Engineer: This site on the transcriptional antiterminator from Caldibacillus debilis mixes greasy side chains with charged and polar ones. A binder has to cover the former without leaving the latter stripped of water and unpaired.

The target sequence is: MIMRFQELTTRLELLQEQGLINEKVCRVTESVFEELARLVKKDSIEQAEMVFTHLPLALMRIVNGENIDRPDPFILEEMKRSEHFPVAETLVHFIEKLWEKSLPQGEKDFLYIHFINLLNINQGGDELEDCHRGTSGEEGDRRKN

The starting minibinder, 63 residues long, is: MPIPPPSRRFFLYAFRYTLFDAAELIDKIEEKGAPDPEAIEELEKILEELIEEFREFAEAVSQ

Predicted starting complex, target first:
Amino acid sequence: MIMRFQELTTRLELLQEQGLINEKVCRVTESVFEELARLVKKDSIEQAEMVFTHLPLALMRIVNGENIDRPDPFILEEMKRSEHFPVAETLVHFIEKLWEKSLPQGEKDFLYIHFINLLNINQGGDELEDCHRGTSGEEGDRRKN
Amino acid sequence: MPIPPPSRRFFLYAFRYTLFDAAELIDKIEEKGAPDPEAIEELEKILEELIEEFREFAEAVSQ
């Protein structure tokens, strides 16, 4: 599944019109989409539905004074070991800057998990050239044996 | 390198808790009074897209 910015903005506008999220939540969520698209160097983001369902609802929980518990310890340990954890921290700091306030720890933890999952799926780099595409003509053929 | 096992664990964990988010969205729609048909339609689209992402994951696991 690939998500485009216009799809996101259309959904957020509808949710806002229904009173389910507010304008600030919409703007922060859209800014995060743009930042993620820039980081993964794509016009659209693969497997983005989970993040962009979670994030606006997480921010509205904060607006409504609702709290959530932290994730299970085993997933927190795996989160901290991920090669993507530093980027996930940067993304949460980006959100806190736009939000102008620290996020509750439980909300930060789940955002780390969501961003790490998304980055695992969308990460570019050397691994993505290993098949027929990277073969604008060469390296993929070496793996045929 | 293929996706390592921790990434598959993160997907399932993220997906599980996105389902809880969707359930919370249902609660909030009900709190607004009579469920608005447009809100229900959008929820249906969210659920369809989440299932499609899970199918992509399930397909990758089968490879």
């Amino acid at each position: 599944m690939i998500m485009r910015f216009q799809e996101l903005t259309t959904r957020l506008e509808l949710l806002q019109e229904q009173g389910l999220i507010n304008e600030k939540v919409c703007r922060v969520t859209e800014s995060v989409f743009e930042e993620l698209a820039r980081l993964v160097k794509k016009d659209s983001i693969e497997q983005a539905e989970m993040v962009f369902t979670h994030l606006p609802l997480a921010l509205m929980r904060i607006v409504n004074g609702e709290n959530i518990d932290r994730p299970d310890p085993f997933i927190l340990e795996e989160m901290k070991r991920s090669e993507h954890f530093p980027v996930a921290e940067t993304l949460v700091h980006f959100i806190e800057k736009l939000w102008e306030k620290s996020l509750p720890q439980g909300e930060k933890d789940f955002l780390y998990i969501h961003f790490i999952n998304l980055l695992n799926i969308n990460q570019g780099g050397d691994e993505l050239e290993d098949c027929h595409r990277g073969t604008s003509g060469e390296e993929g053929d070496r793996r045929k044996n | 390198m293929p996706i390592p096992p921790p990434s598959r664990r993160f997907f399932l964990y993220a997906f599980r808790y996105t389902l809880f988010d969707a359930a919370e969205l249902i609660d909030k729609i009900e709190e607004k009074g009579a469920p608005d048909p447009e809100a229900i339609e959008e929820l249906e689209k969210i659920l369809e897209e989440l299932i499609e992402e899970f199918r992509e994951f399930a397909e990758a696991v089968s490879q």

Analyst: The binder lays two helices against a mostly helical surface. All the structures and binding effects here are computed, and none is measured. Each candidate is compared with the working design, meaning the best one so far.

Engineer: Is Met1Ile/Ala39Arg in the binder good or bad for binding?

Analyst: Bad, by prediction, so the starting design stays. Binder position 1 has no steady target contact in either form. On the second helix, Arg39 rests against target Gln18 just as alanine does, gaining no partner, while the binder's Asp36 loses its packing there. Neither replacement can be blamed separately.

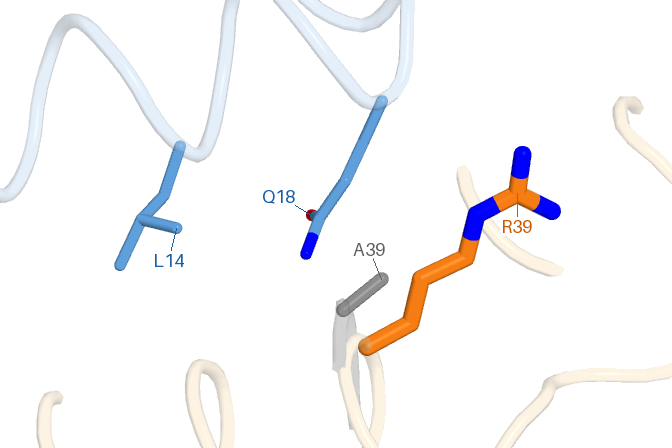
Ala39Arg beside target Leu14 and Gln18, with the old side chain gray, the new one orange and target residues blue. The close-ups each come from a single predicted structure, whose polar contacts are dashed; only those that persist from model to model count as bonds in the text.

Engineer: Does the Pro6Ser/Ala39Ile candidate hold on to the target more tightly?

Analyst: In the model, yes, and it becomes the working design. Binder position 6 only grazes target Glu78 either way. Ile39 reaches beyond target Gln18 to Leu14 and Leu20, and the binder's Asp36 now hydrogen-bonds to that glutamine. A branched hydrocarbon plausibly suits those leucines better than small alanine or charged arginine, though its effect isn't isolated.

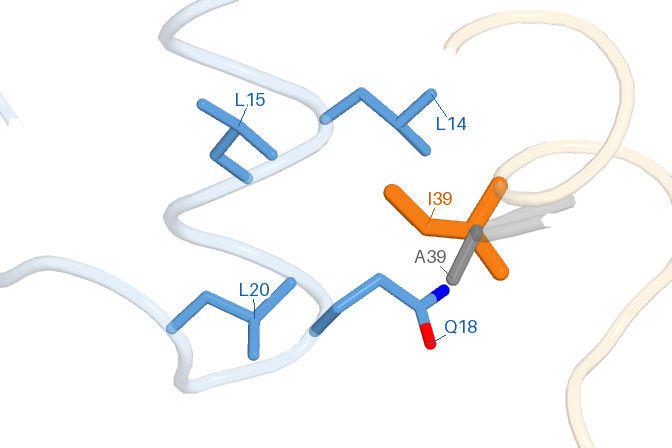
Ala39Ile among target Leu14, Leu15, Gln18 and Leu20.

Engineer: Determine whether binding rises after Phe10Leu/Thr18Ala.

Analyst: No, predicted binding stays flat, and the pair is dropped. On the first helix, Phe10 touches target Ile75, Glu78, Met79 and Ile116, whereas leucine keeps only the glutamate. Ala18 retains target Met50 but loses Thr53. The contacts don't explain why shedding so much packing costs so little.

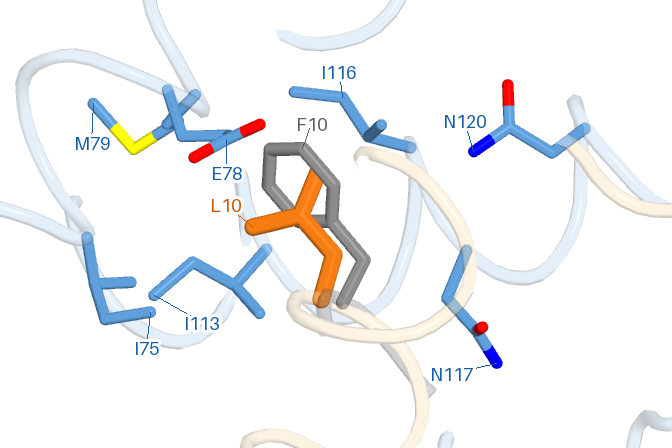
Phe10Leu with target Ile75, Glu78, Met79 and Ile116.

Engineer: Assess whether Glu24Gln damages binding.

Analyst: It doesn't; computed binding is stable, and Glu24 stays. This first-helix glutamate forms a salt bridge with target Arg61 but lies near the like charge of target Glu66. Glutamine hydrogen-bonds to the arginine instead, so losing an attraction and a repulsion together may even out.

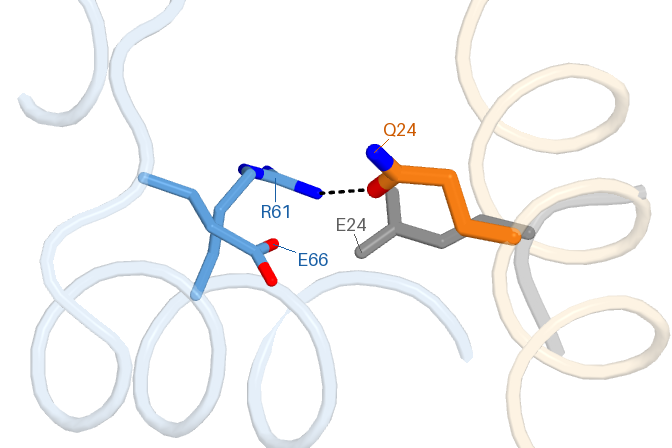
Glu24Gln near target Arg61 and Glu66.

Engineer: Good or bad for binding: Phe11Gln?

Analyst: Very bad, the prediction says, so Phe11 stays. From the first helix, it lies against target Met50 and Asn117 and makes a backbone hydrogen bond to the latter. Glutamine keeps only the packing on that asparagine, and the salt bridge from binder Arg9 to target Glu78 also goes. A polar amide is probably a poor substitute for a ring against methionine.

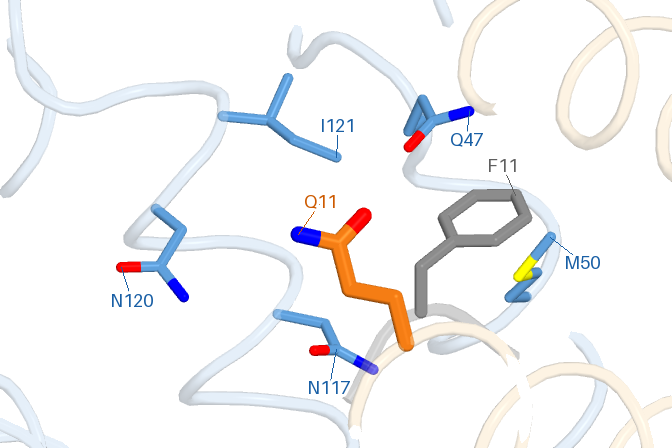
Phe11Gln with target Gln47, Met50, Asn117 and Asn120.

Engineer: Does Phe10Tyr/Glu38Trp give a tighter hold?

Analyst: Seemingly not; the modelled grip loosens, and neither is kept. Tyr10 preserves the phenylalanine's contacts and adds target Ile113 and Asn117. Trp38, on the second helix, keeps target Leu14 and adds Gln18. Burying a hydroxyl or fitting a bulky indole might carry a cost, but the added contacts alone don't account for the decline.

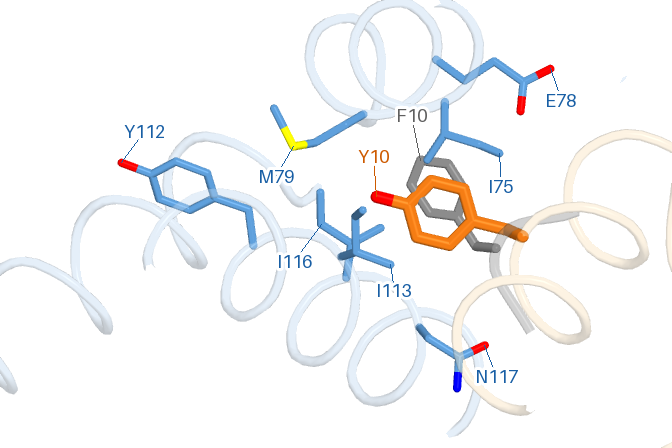
Phe10Tyr among target Ile75, Glu78, Met79, Ile113, Ile116 and Asn117.

Engineer: Does binding rise after Phe15Tyr?

Analyst: No, it is predicted to stay level, so Phe15 remains. Either ring on the first helix leans on target Met50, and the extra hydroxyl finds no partner.

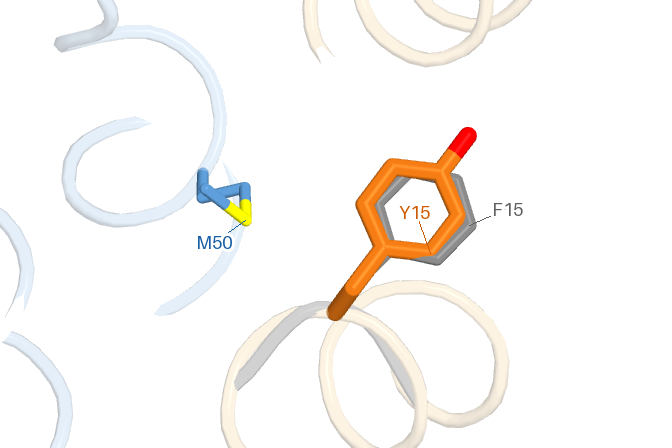
Phe15Tyr beside target Met50.

Engineer: Assess whether Glu53Asn harms binding.

Analyst: It doesn't; predicted binding improves, and Asn53 joins the working design. On the second helix, Glu53 touches target Met1, Gln47 and Glu49, and hydrogen-bonds to the backbone of target Ala48 and Glu49. Asparagine keeps the target Gln47 contacts and hydrogen-bonds to the side chain of target Glu49. The binder's own Glu49 also stops crowding that acid with like charge. A neutral hydrogen-bond donor probably suits this spot better than another carboxylate.

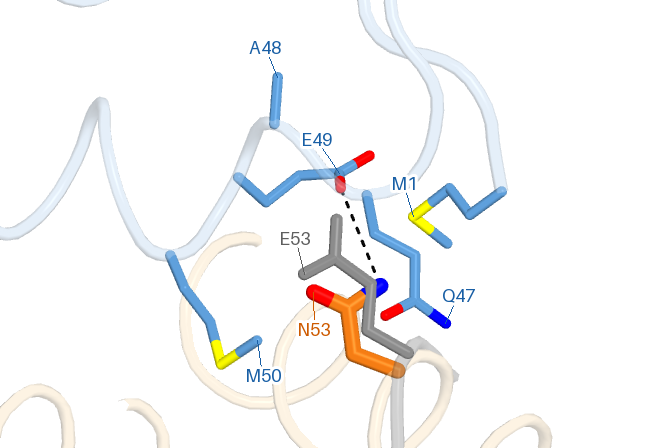
Glu53Asn with target Met1, Gln47, Ala48, Glu49 and Met50.

Engineer: Is Glu42Gln/Glu49Leu good or bad for binding?

Analyst: Neither, as computed, so both second-helix glutamates stay. Each forms a salt bridge with target Arg11. Gln42 substitutes a hydrogen bond, while Leu49 gives up its bridge but still touches target Met1 and Glu49. Elsewhere, binder Asn53 loses its hydrogen bonds and the first helix gains contacts, which may offset the losses.

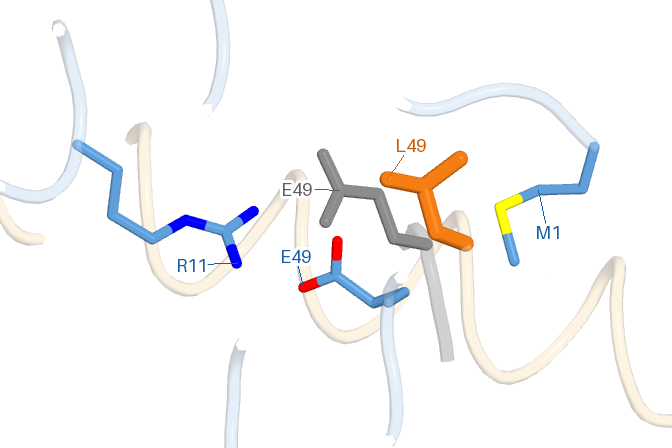
The binder's Glu49Leu near target Met1, Arg11 and Glu49.

Engineer: Does the Tyr13Val candidate hold on more tightly?

Analyst: Seemingly not; its predicted grip is similar, and Tyr13 stays. Valine keeps this first-helix position's packing against target Ile75 and Ile113 but cannot make tyrosine's hydrogen bond to target Glu78. That bond apparently adds little.

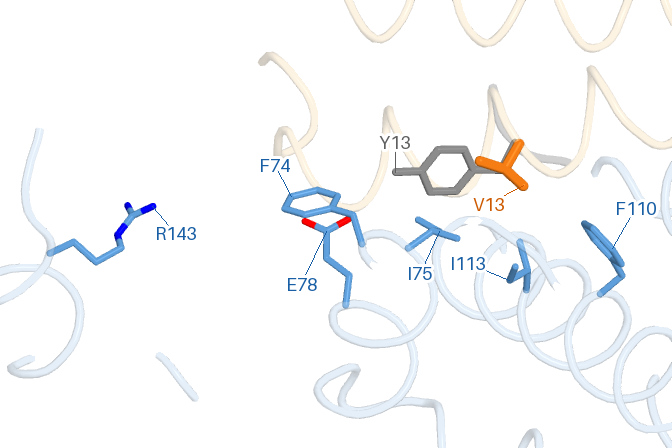
Tyr13Val with target Phe74, Ile75, Glu78 and Ile113.

Engineer: Determine whether binding rises after Phe10Leu alone.

Analyst: No, it stays flat in the model, and Phe10 is retained. In the current working design the ring touches target Glu78, Met79, Ile116 and Asn117. Leucine keeps the first two, adds target Ile113 and makes a backbone hydrogen bond to target Asn117. As the earlier pair suggests, a nonaromatic hydrophobic side chain seems sufficient.

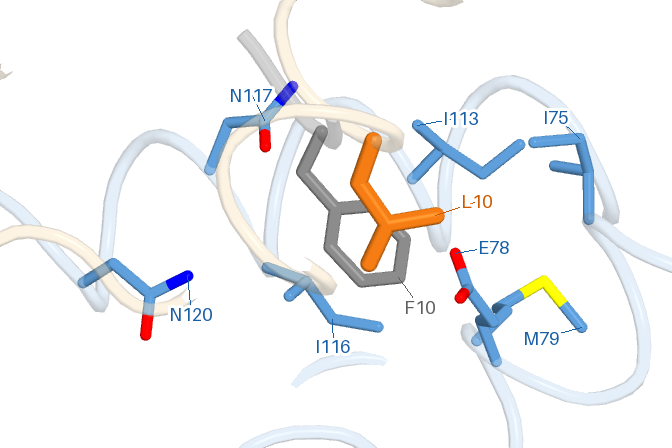
Phe10Leu among target Glu78, Met79, Ile113, Ile116 and Asn117.

Engineer: Does Tyr17Arg damage binding?

Analyst: It doesn't; binding is expected to improve, and Arg17 is carried forward. On the first helix, tyrosine touches only target Phe110, whereas arginine also reaches target His54 and Ile68. Binder Ser7 and Tyr13 gain hydrogen bonds to target Asn120 and Asp72, respectively, although some contacts with target Asn117 and Met50 lapse. The long, flexible side chain may fit well enough to outweigh the nearby positive charge of target Arg61.

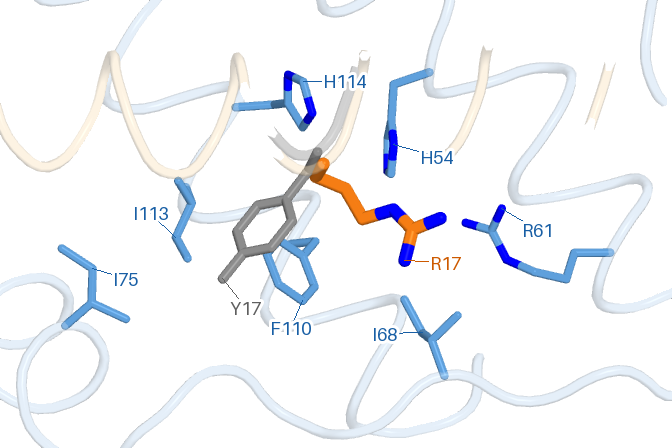
Tyr17Arg with target His54, Arg61, Ile68 and Phe110.

Engineer: With Arg17 in place, is Tyr13Val good or bad?

Analyst: Neither, by prediction, so tyrosine stays again. Here it lies against target Pro71, Asp72 and Ile75 and hydrogen-bonds to the aspartate. Valine touches target Ile75, Phe110 and Ile113, seemingly an even trade of loop contacts for hydrophobic ones.

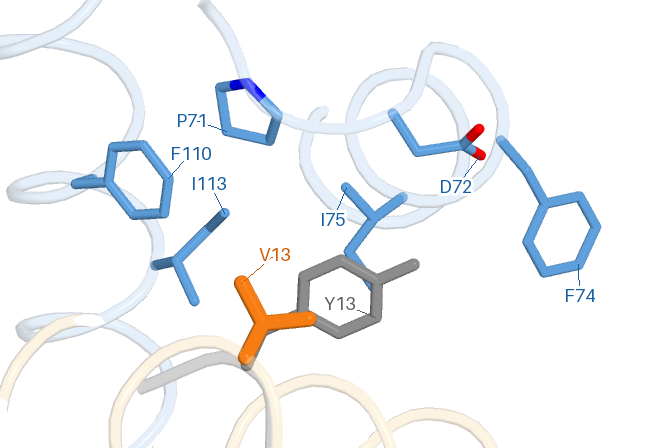
Tyr13Val near target Pro71, Asp72, Ile75, Phe110 and Ile113.

Engineer: Does the Ala14Tyr/Lys32Thr candidate grip more tightly?

Analyst: No, its modelled grip loosens sharply, and both first-helix replacements are discarded. Ala14 touches only target His114; tyrosine adds target Met50, Ile113 and Asn117, with a hydrogen bond to the last. However, binder Ser7 loses its bond to target Asn120, and binder Arg9 its salt bridge to target Glu78. Meanwhile, Lys32 rests on target Gly19 and Leu20, whereas threonine hardly reaches the surface. The ring may wedge the helix out of place, but either replacement could be responsible.

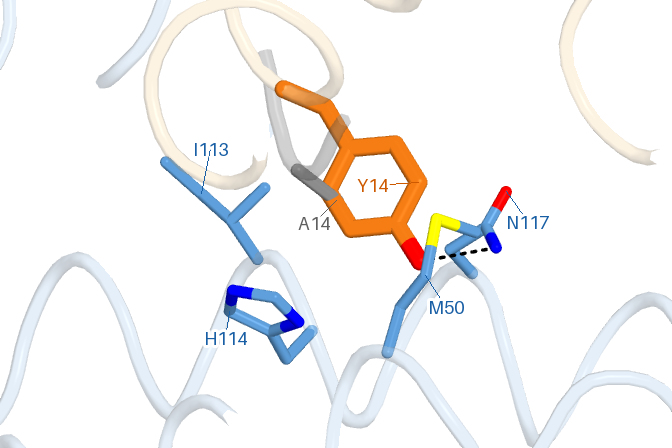
Ala14Tyr among target Met50, Ile113, His114 and Asn117.

Engineer: Determine whether binding rises after Asp36Tyr.

Analyst: No, computed binding is about the same, and Asp36 stays. This binder loop residue exchanges a hydrogen bond to target Gln18 for packing against it, apparently of similar worth.

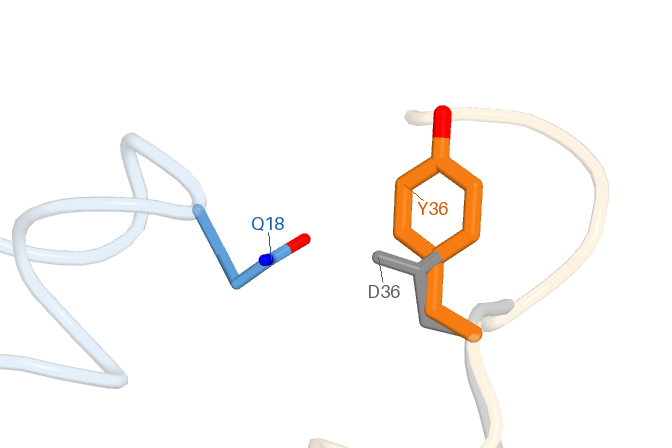
Asp36Tyr beside target Gln18.

Engineer: Assess whether Ala14Gln damages binding.

Analyst: It does; predicted binding suffers, so alanine remains. Glutamine keeps target His114, adds target Met50 and Asn117, and hydrogen-bonds to both the histidine and the asparagine. Yet binder Ser7 again loses its bond to target Asn120, and binder Arg9 and Phe11 lose some packing. This replacement stands alone, which supports the inference that bulk at position 14 disturbs its neighbours.

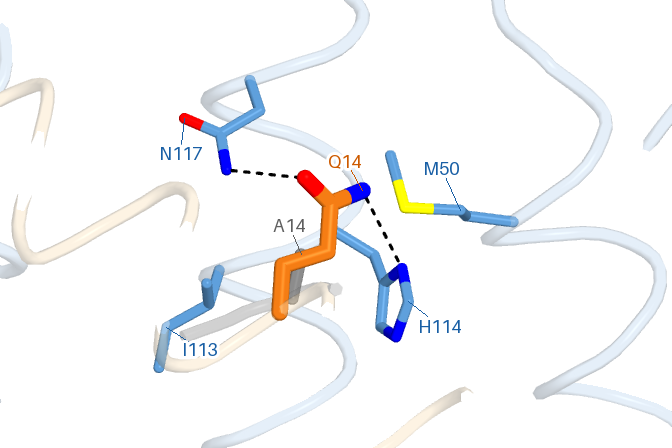
Ala14Gln among target Met50, Ile113, His114 and Asn117.

Engineer: Which design comes out best overall?

Analyst: The one carrying Pro6Ser/Tyr17Arg/Ala39Ile/Glu53Asn. It is predicted to bind far better than the start, and its interface is modelled with confidence.

Its sequence is: MPIPPSSRRFFLYAFRRTLFDAAELIDKIEEKGAPDPEIIEELEKILEELIENFREFAEAVSQ

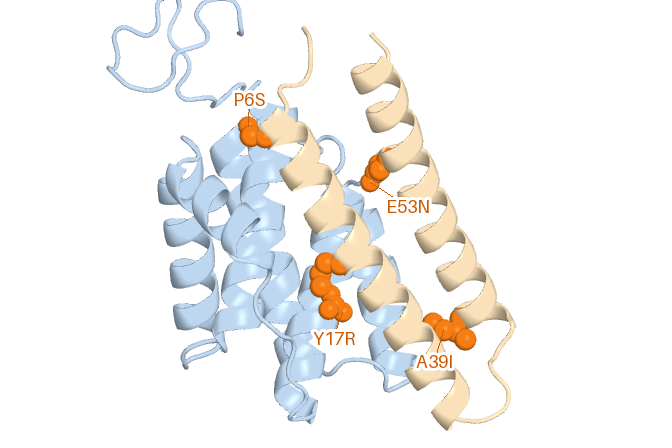
The whole final complex, with the target pale blue, the binder pale orange and side chains that differ from the start as orange spheres.

Engineer: So what does this target want from a binder?

Analyst: On the binder's first helix, the predictions favor phenylalanine at 11 against target Met50, a small residue at 14 facing target His114, and arginine at 17 reaching target His54, Ile68 and Phe110. Position 10 accepts phenylalanine or leucine, 13 tyrosine or valine, and 15 phenylalanine or tyrosine. Binder Asp21 pairs with target His54 and Arg61, though no candidate tests its worth.

On the second helix, they favor neutral asparagine at 53 beside target Glu49, and probably isoleucine at 39 against target Leu14 and Leu20, although that gain comes together with binder Ser6. The salt bridges from binder positions 24, 42 and 49 appear replaceable.

They argue against glutamine at 11 and larger side chains at 14, and less certainly against arginine at 39 or tyrosine at 10 combined with tryptophan at 38. Extra contacts at one position do not guarantee tighter predicted binding, especially when neighbouring residues lose theirs.